Side-chain changes in a minibinder against a DUF1033 protein

The target was a DUF1033 domain-containing protein from Bacillales.

Target sequence: MYKVIYMKADYEPWWQFDGWEQTIQSVKEFDDLAEAKKYLENTLTNFENKFPFKAMKKERFWAFWSEDEIEFCEACDEDIQTYHGVVWEEIGQHTKKL

Starting binder sequence: SMSPKEKEDAAIQVLQVMLHKVQTGTATVATLDRLAKKLLGFIPKDDTLLISMASALLGTVESMGGESLTKAESEILIEMIEDILEVYKNQN

Predicted complex (target, then binder):
Amino acid sequence: MYKVIYMKADYEPWWQFDGWEQTIQSVKEFDDLAEAKKYLENTLTNFENKFPFKAMKKERFWAFWSEDEIEFCEACDEDIQTYHGVVWEEIGQHTKKL
Amino acid sequence: SMSPKEKEDAAIQVLQVMLHKVQTGTATVATLDRLAKKLLGFIPKDDTLLISMASALLGTVESMGGESLTKAESEILIEMIEDILEVYKNQN
């Protein structure tokens, strides 16, 4: 099974801070790898068109943001950057071909 | 006034902001000092464990002499912040 996760948080998805699951906006699940990869590629292309800044880690975490998408953190008394995160998950995956 | 749950949520948010700043190399000692003091303000005075841990974090930050963190200082602070977050996680 393959999952494409969209999250919206005050941090990039690769940090995986406790409670990150509460930031999830949507989960799309697939049995077929080709369908999952197509959906992932379309999702990434759409976010690349919407947001001027992006970063990737480990070929499974992507972050997209714009500098004007900030929120005031009253607890912190400062503005904090909002990140749009995409996460690729694989469960029961084939071993990589040699 | 804030409820106990709202104070817990605020404390966790401050900790996550501190952790992100240290992890990304954007923290200053002055900013972390300010945030550690805010963290202490959100912890109930009778929560002896959390008060002890947050006070140790503040004391560690205040012992640092530079404007920015060294790698060794960053590693120490990450561990201390994560330990506090783990206590909150185990409380549900």

All structures and outcomes here were predicted by computer, and none was tested by experiment.

In the first trial, with Leu69→Pro, the modelled complex seemed far more tightly bound. This binder loop position had no steady contact with the target before or after, but the pose shifted. Binder Lys5 gained a salt bridge and a backbone hydrogen bond to target Asp18, and binder Ile12 settled against target Phe17. Binder Val14, Leu19 and His20 left target Ala75, Phe17 and Tyr11, respectively. Proline restricts the backbone, so it may have acted indirectly by shaping the loop. This variant became the reference, the best design so far and the basis for further mutations and comparisons.

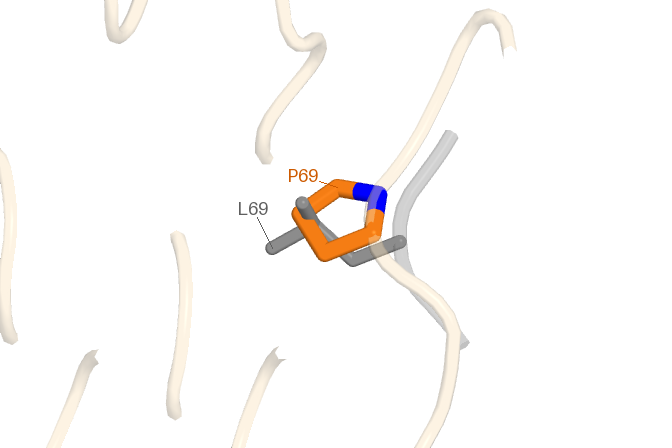
Leu69→Pro is shown with the old binder laid onto the new pose, the old side chain gray and the new one orange; target residues, blue in close-ups, are too distant to appear. Dashes in these pictures mark polar contacts in a single prediction; some don't hold up in repeat predictions, and the text doesn't count them.

Following Gln16→Ser + Val17→Leu + Leu85→Val + Tyr88→Trp, the complex showed impaired predicted binding. Binder Ser16 kept the contact with target Tyr11, reached Trp15, and hydrogen-bonded to Glu12 and the Asp10 backbone. The other mutated residues kept their partners. Elsewhere, binder Ile12 and Leu15 gained packing, but Lys5 lost its salt bridge to target Asp18, and binder Lys21 and Glu86 lost packing. The resized hydrophobic side chains may have fitted less well, although no single mutation could be blamed. The reference was kept.

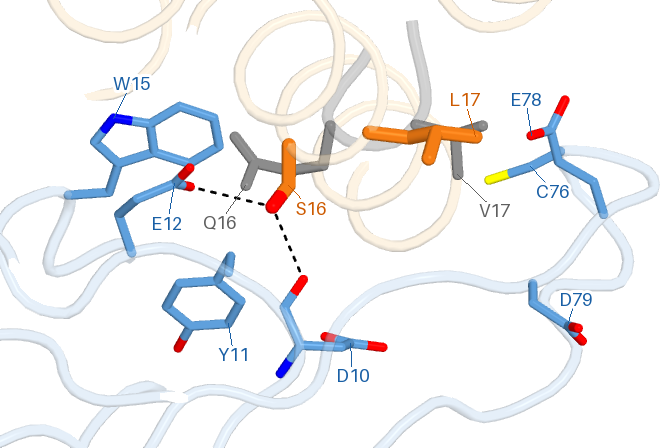
Gln16→Ser + Val17→Leu is shown near target Asp10, Tyr11, Glu12, Trp15, Cys76 and Glu78.

When the binder carried Ala10→Leu + Ile12→Thr + Arg34→His + Tyr88→Gln, its predicted affinity fell sharply. The variant could not be placed reliably on the target and was dropped. In the reference, binder Ala10 grazed target Ala75, binder Ile12 and Tyr88 lay against target Phe17, and binder Arg34 held target Glu78 and the Cys76 backbone. Histidine is shorter than arginine and mostly uncharged, while threonine and glutamine offer an aromatic ring less nonpolar surface, so several contacts may have weakened together.

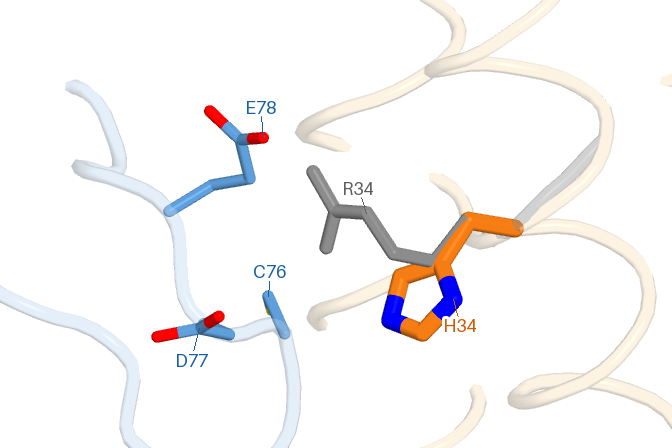
Arg34→His is shown with target Cys76, Asp77 and Glu78, the variant laid onto the earlier pose.

The Glu8→Asp + Gln16→Asn + Thr28→Glu + Asn90→Glu variant was predicted to bind the target better, and it became the reference. Binder Glu8, in helix 1, had sat near the like charge of target Asp18, whereas the shorter aspartate made no steady contact. Binder Asn16 still lay against target Tyr11, and binder positions 28 and 90 had no regular partners in either design. Binder Lys89 also gained packing against target Phe17. Relief of repulsion was a plausible cause, but the trial did not isolate it.

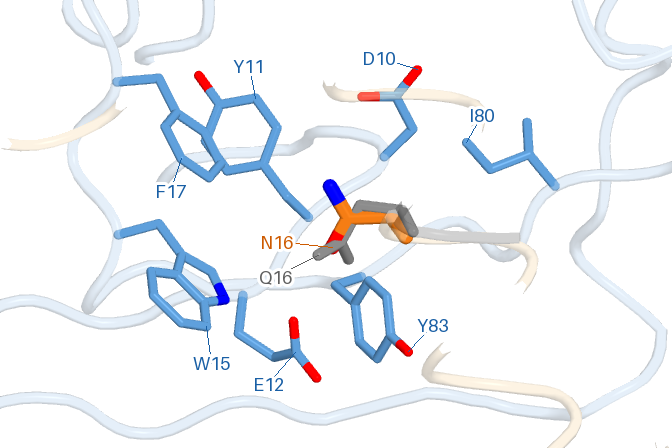
Gln16→Asn is shown among target Asp10, Tyr11, Glu12, Trp15 and Phe17.

With Val17→Lys + His20→Tyr + Leu85→Phe + Lys89→Tyr, the modelled complex seemed far more loosely bound. No dependable pose emerged, and the reference stood. Binder Val17 had nestled against target Cys76, Glu78 and Ile80, and binder His20 had met target Gln81 and Tyr83. Binder Leu85 and Lys89 had covered target Trp15 and Phe17. A long charged residue in the valine's place, or bulky rings at the other sites, could have disrupted this fit.

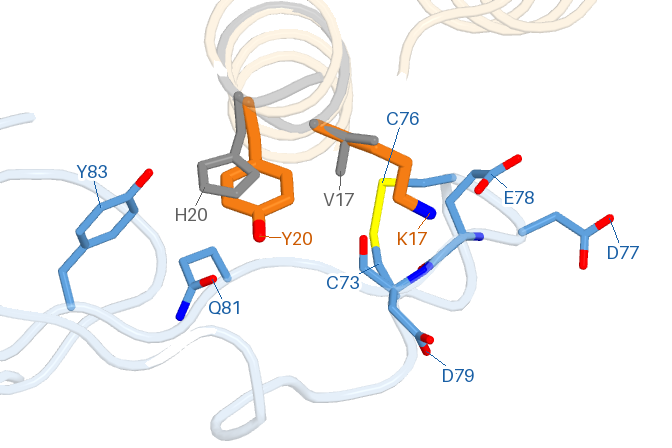
Val17→Lys + His20→Tyr is shown with target Cys76, Glu78, Gln81 and Tyr83, the variant laid onto the earlier pose.

Following Val17→Asn alone, the complex showed greatly impaired predicted binding, and the mutation was discarded. The asparagine, in helix 1, still touched target Cys76 and formed a hydrogen bond to Glu78, but lost the valine's packing against Glu78 and Ile80. The pose moved, separating binder Lys5 from target Asp18 and binder Ile12 from target Phe17. This site apparently needed nonpolar packing, which a new hydrogen bond could not replace.

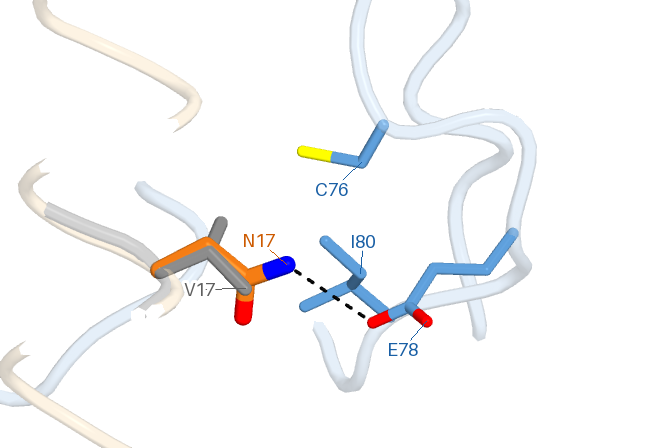
Val17→Asn is shown with target Cys76, Glu78 and Ile80, the old binder laid onto the new pose.

When the binder carried Lys89→Ala, its predicted affinity rose. The lysine, in helix 4, had rested on target Trp15 and Phe17 but also lay near the positive charge of target Lys58. Alanine kept contact with both rings without that charge, suggesting that a methyl group supplied enough packing while removing a repulsion. This variant became the reference.

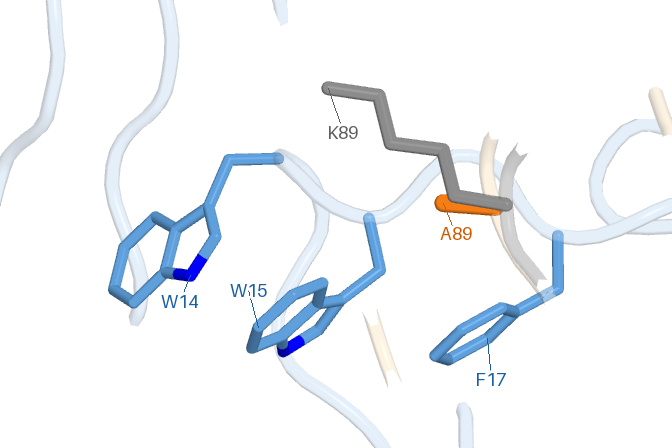
Lys89→Ala is shown beside target Trp14, Trp15 and Phe17.

The Phe42→Tyr variant was expected to bind about as well as the reference. The phenylalanine, in binder helix 2, had leaned on target Ala75. Tyrosine preserved this contact and added a hydrogen bond to the same residue's backbone. That bond may only have repaid the cost of taking the polar groups away from water. Phenylalanine was retained.

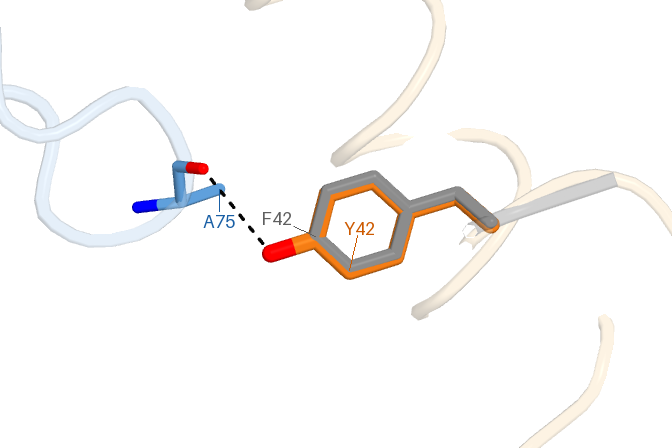
Phe42→Tyr is shown beside target Ala75.

With Asn92→Ser, the modelled complex seemed about as tightly bound as before. At the binder's C terminus, asparagine had hydrogen-bonded to the backbone of target Gln16 and touched target Phe17 and Asp18. Serine, also small and polar, reproduced these contacts, and the reference stayed as it was.

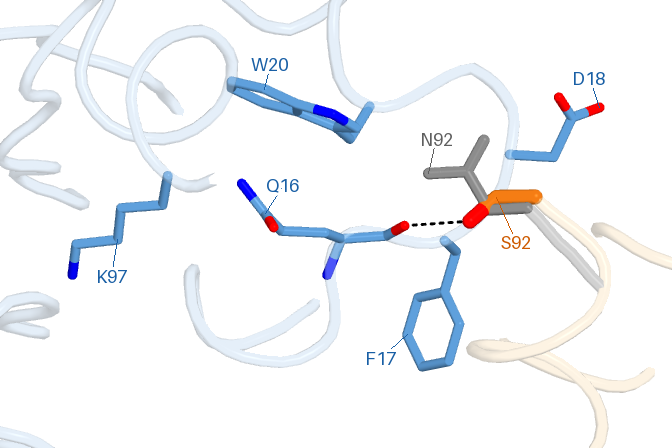
Asn92→Ser is shown with target Gln16, Phe17 and Asp18.

Following Asn92→Asp, the complex showed essentially unchanged predicted binding. Aspartate gave up the hydrogen bond and packing of the asparagine and only brushed target Asp18. Since this loss carried no clear penalty, the terminal contacts probably contributed little, as is common at mobile chain ends. The mutation was not adopted.

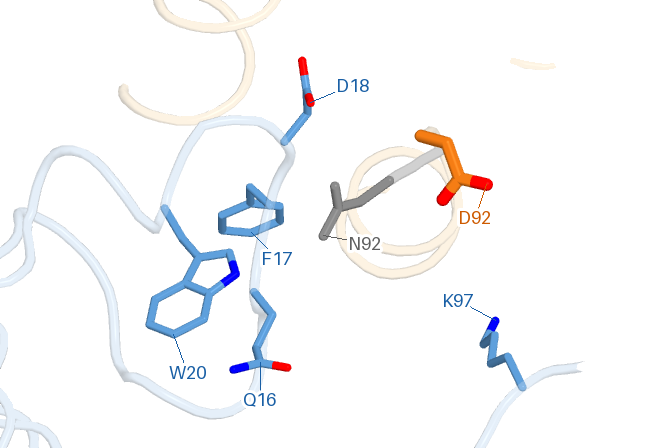
Asn92→Asp is shown with target Gln16, Phe17 and Asp18.

When the binder carried Lys71→Glu, its predicted affinity held steady. Neither side chain at this helix 4 position made a lasting contact with the target, which likely explained why reversing the charge mattered so little. Lysine stayed in the reference.

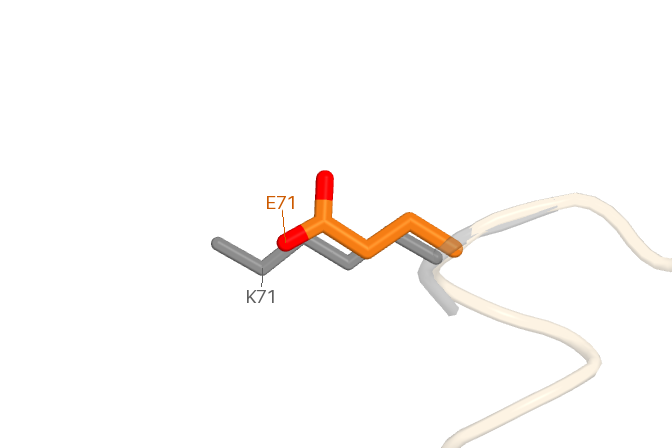
Lys71→Glu is shown with no target residue near enough to draw.

The Asn92→Gln variant was predicted to bind about equally well and was set aside. Glutamine carries the same amide on a longer arm, yet it lost the contacts with target Gln16 and Phe17 and scarcely reached Asp18. Together with serine and aspartate, it suggested that the binder's terminus tolerated varied polar residues.

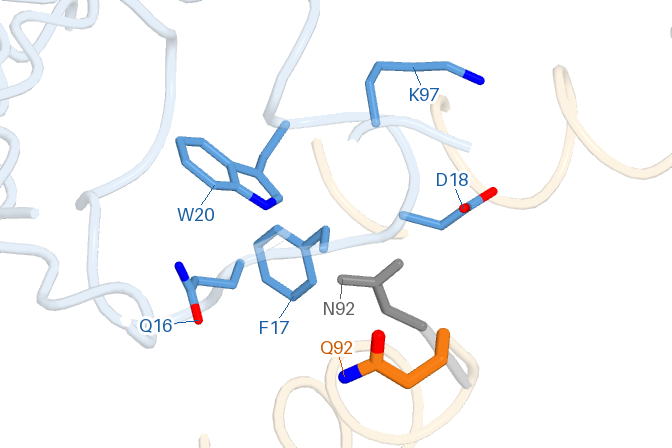
Asn92→Gln is shown with target Gln16, Phe17 and Asp18.

With Asn16→Gln, which restored the starting residue, the modelled complex seemed about as tightly bound. In the current reference, binder Asn16 only skimmed the target around Tyr11 and Trp15. Glutamine reached further, lying against target Tyr11 and hydrogen-bonding to Glu12 and the Asp10 backbone, without evident benefit. The earlier joint improvement therefore probably owed little to Gln16→Asn, although asparagine was retained.

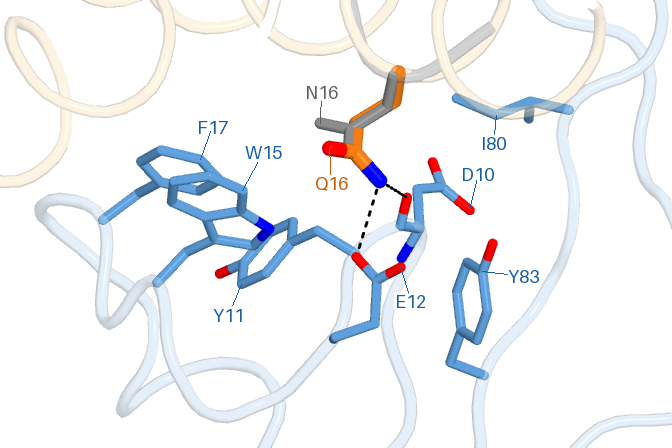
Asn16→Gln is shown among target Asp10, Tyr11, Glu12 and Trp15.

Following Asn16→His + Lys38→Ile + Glu86→Asn + Asn92→Asp, the complex showed severely impaired predicted binding. Binder His16 gained packing against target Tyr11, Trp15 and Phe17 and hydrogen bonds to Glu12 and Trp15, while binder Arg34 added a salt bridge to target Asp77. However, binder Ile38 hardly reached target Cys76, where the lysine had rested. Binder position 86 still only grazed target Trp15, and binder Asp92 had no steady partner. Because Asn92→Asp alone had been tolerated, the other mutations or their combination seemed responsible, but the contacts did not explain so large a loss. None was kept.

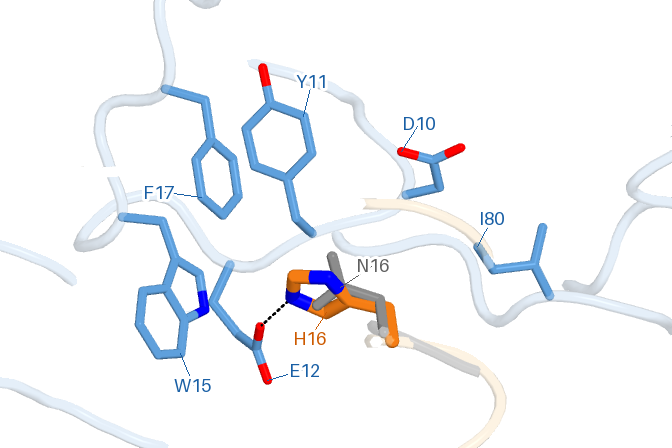
Asn16→His is shown among target Tyr11, Glu12, Trp15 and Phe17.

When the binder carried Glu82→Phe, its predicted affinity fell steeply. The glutamate, in helix 4, had lain against target Trp15, whereas phenylalanine found no steady contact. Binder Ile12, Val14 and Leu15 gained packing, but binder Lys5 lost its bonds to target Asp18 and binder Leu35 left target Glu78. The rigid ring may have been unable to sit where the flexible glutamate had, disturbing the wider interface. Glutamate was retained.

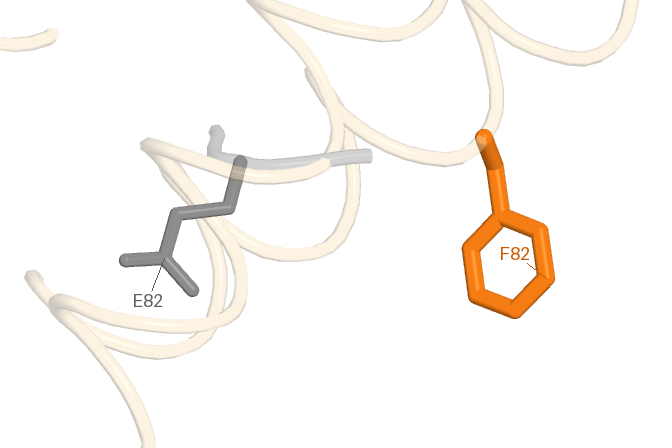
Glu82→Phe is shown with the old binder laid onto the new pose and no target residue near enough to draw.

The His20→Asn variant was expected to bind about equally well. Asparagine, in binder helix 1, kept the hydrogen bond to target Tyr83 but lost the histidine's packing against target Gln81. The ring thus appeared dispensable, at least while the polar contact remained. The reference was unchanged.

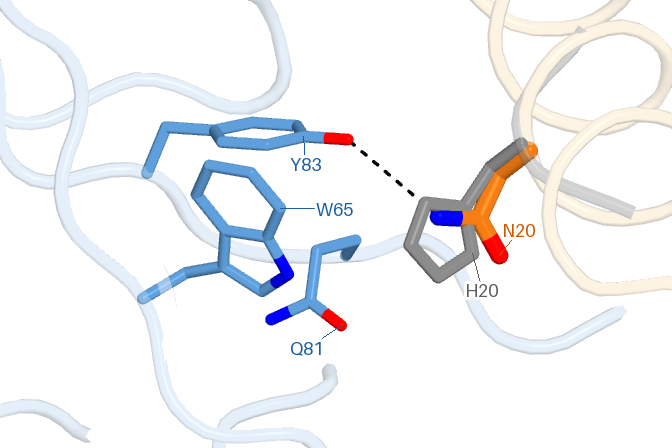
His20→Asn is shown with target Trp65, Gln81 and Tyr83.

With Glu28→Lys, the modelled complex seemed about as tightly bound, and glutamate stayed. This binder loop position had no steady target partner with either charge. The negative charge introduced by Thr28→Glu was therefore unlikely to have driven the earlier gain.

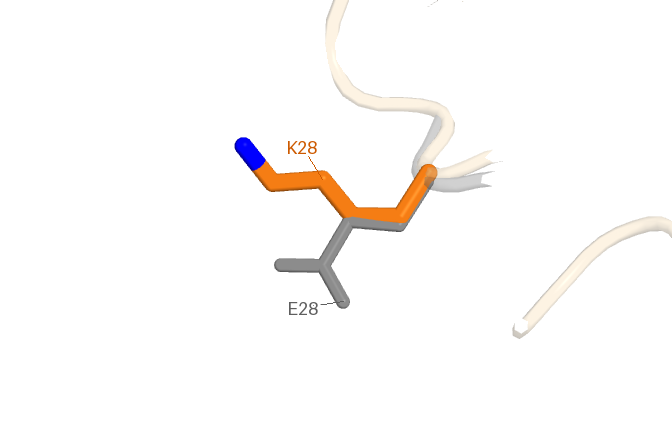
Glu28→Lys is shown with no target residue near enough to draw.

The best design overall carried Glu8→Asp + Gln16→Asn + Thr28→Glu + Leu69→Pro + Lys89→Ala + Asn90→Glu. It was predicted to bind far better than the starting binder, and its interface was modelled with confidence.

Final binder sequence: SMSPKEKDDAAIQVLNVMLHKVQTGTAEVATLDRLAKKLLGFIPKDDTLLISMASALLGTVESMGGESPTKAESEILIEMIEDILEVYAEQN

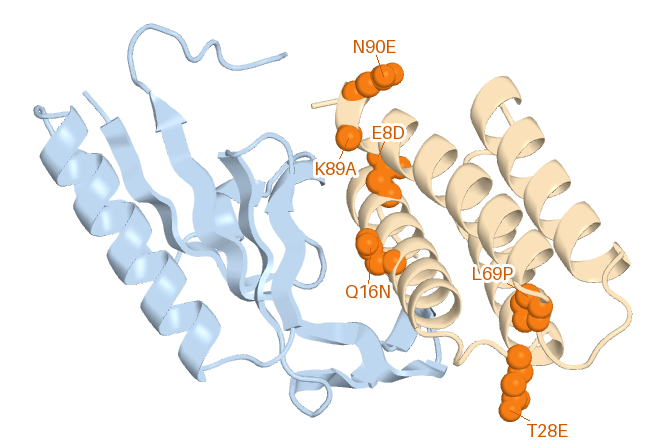
The whole final complex is shown with the target pale blue, the binder pale orange and the side chains that differ from the start as orange spheres.

The predictions favored a binder that covered two patches of the target. Around target Trp15 and Phe17, they favored nonpolar packing from binder Ile12, Leu85 and Tyr88, a small uncharged residue at 89, and glutamate over phenylalanine at 82. Along target Cys73 to Ile80, they favored a compact hydrophobic valine at binder position 17, supported by Gln13, Val14, Leu35, Lys38 and an aromatic ring at 42. Positive binder side chains met the target's acids, Lys5 pairing with Asp18 and both Lys21 and Arg34 with Glu78, while a polar residue at binder position 20 hydrogen-bonded to target Tyr83. Many of these roles were inferred from contacts alone, and the firmest preferences came from single mutations at 17, 82 and 89, and from proline at 69, away from the interface.

The predictions argued against a polar residue at binder position 17, a bulky ring at 82, and probably like charges near target Lys58 or between binder position 8 and target Asp18. Extra hydrogen bonds from binder positions 16 and 42 brought no clear gain. What they favored was keeping the packing on both patches and the surrounding salt bridges intact together.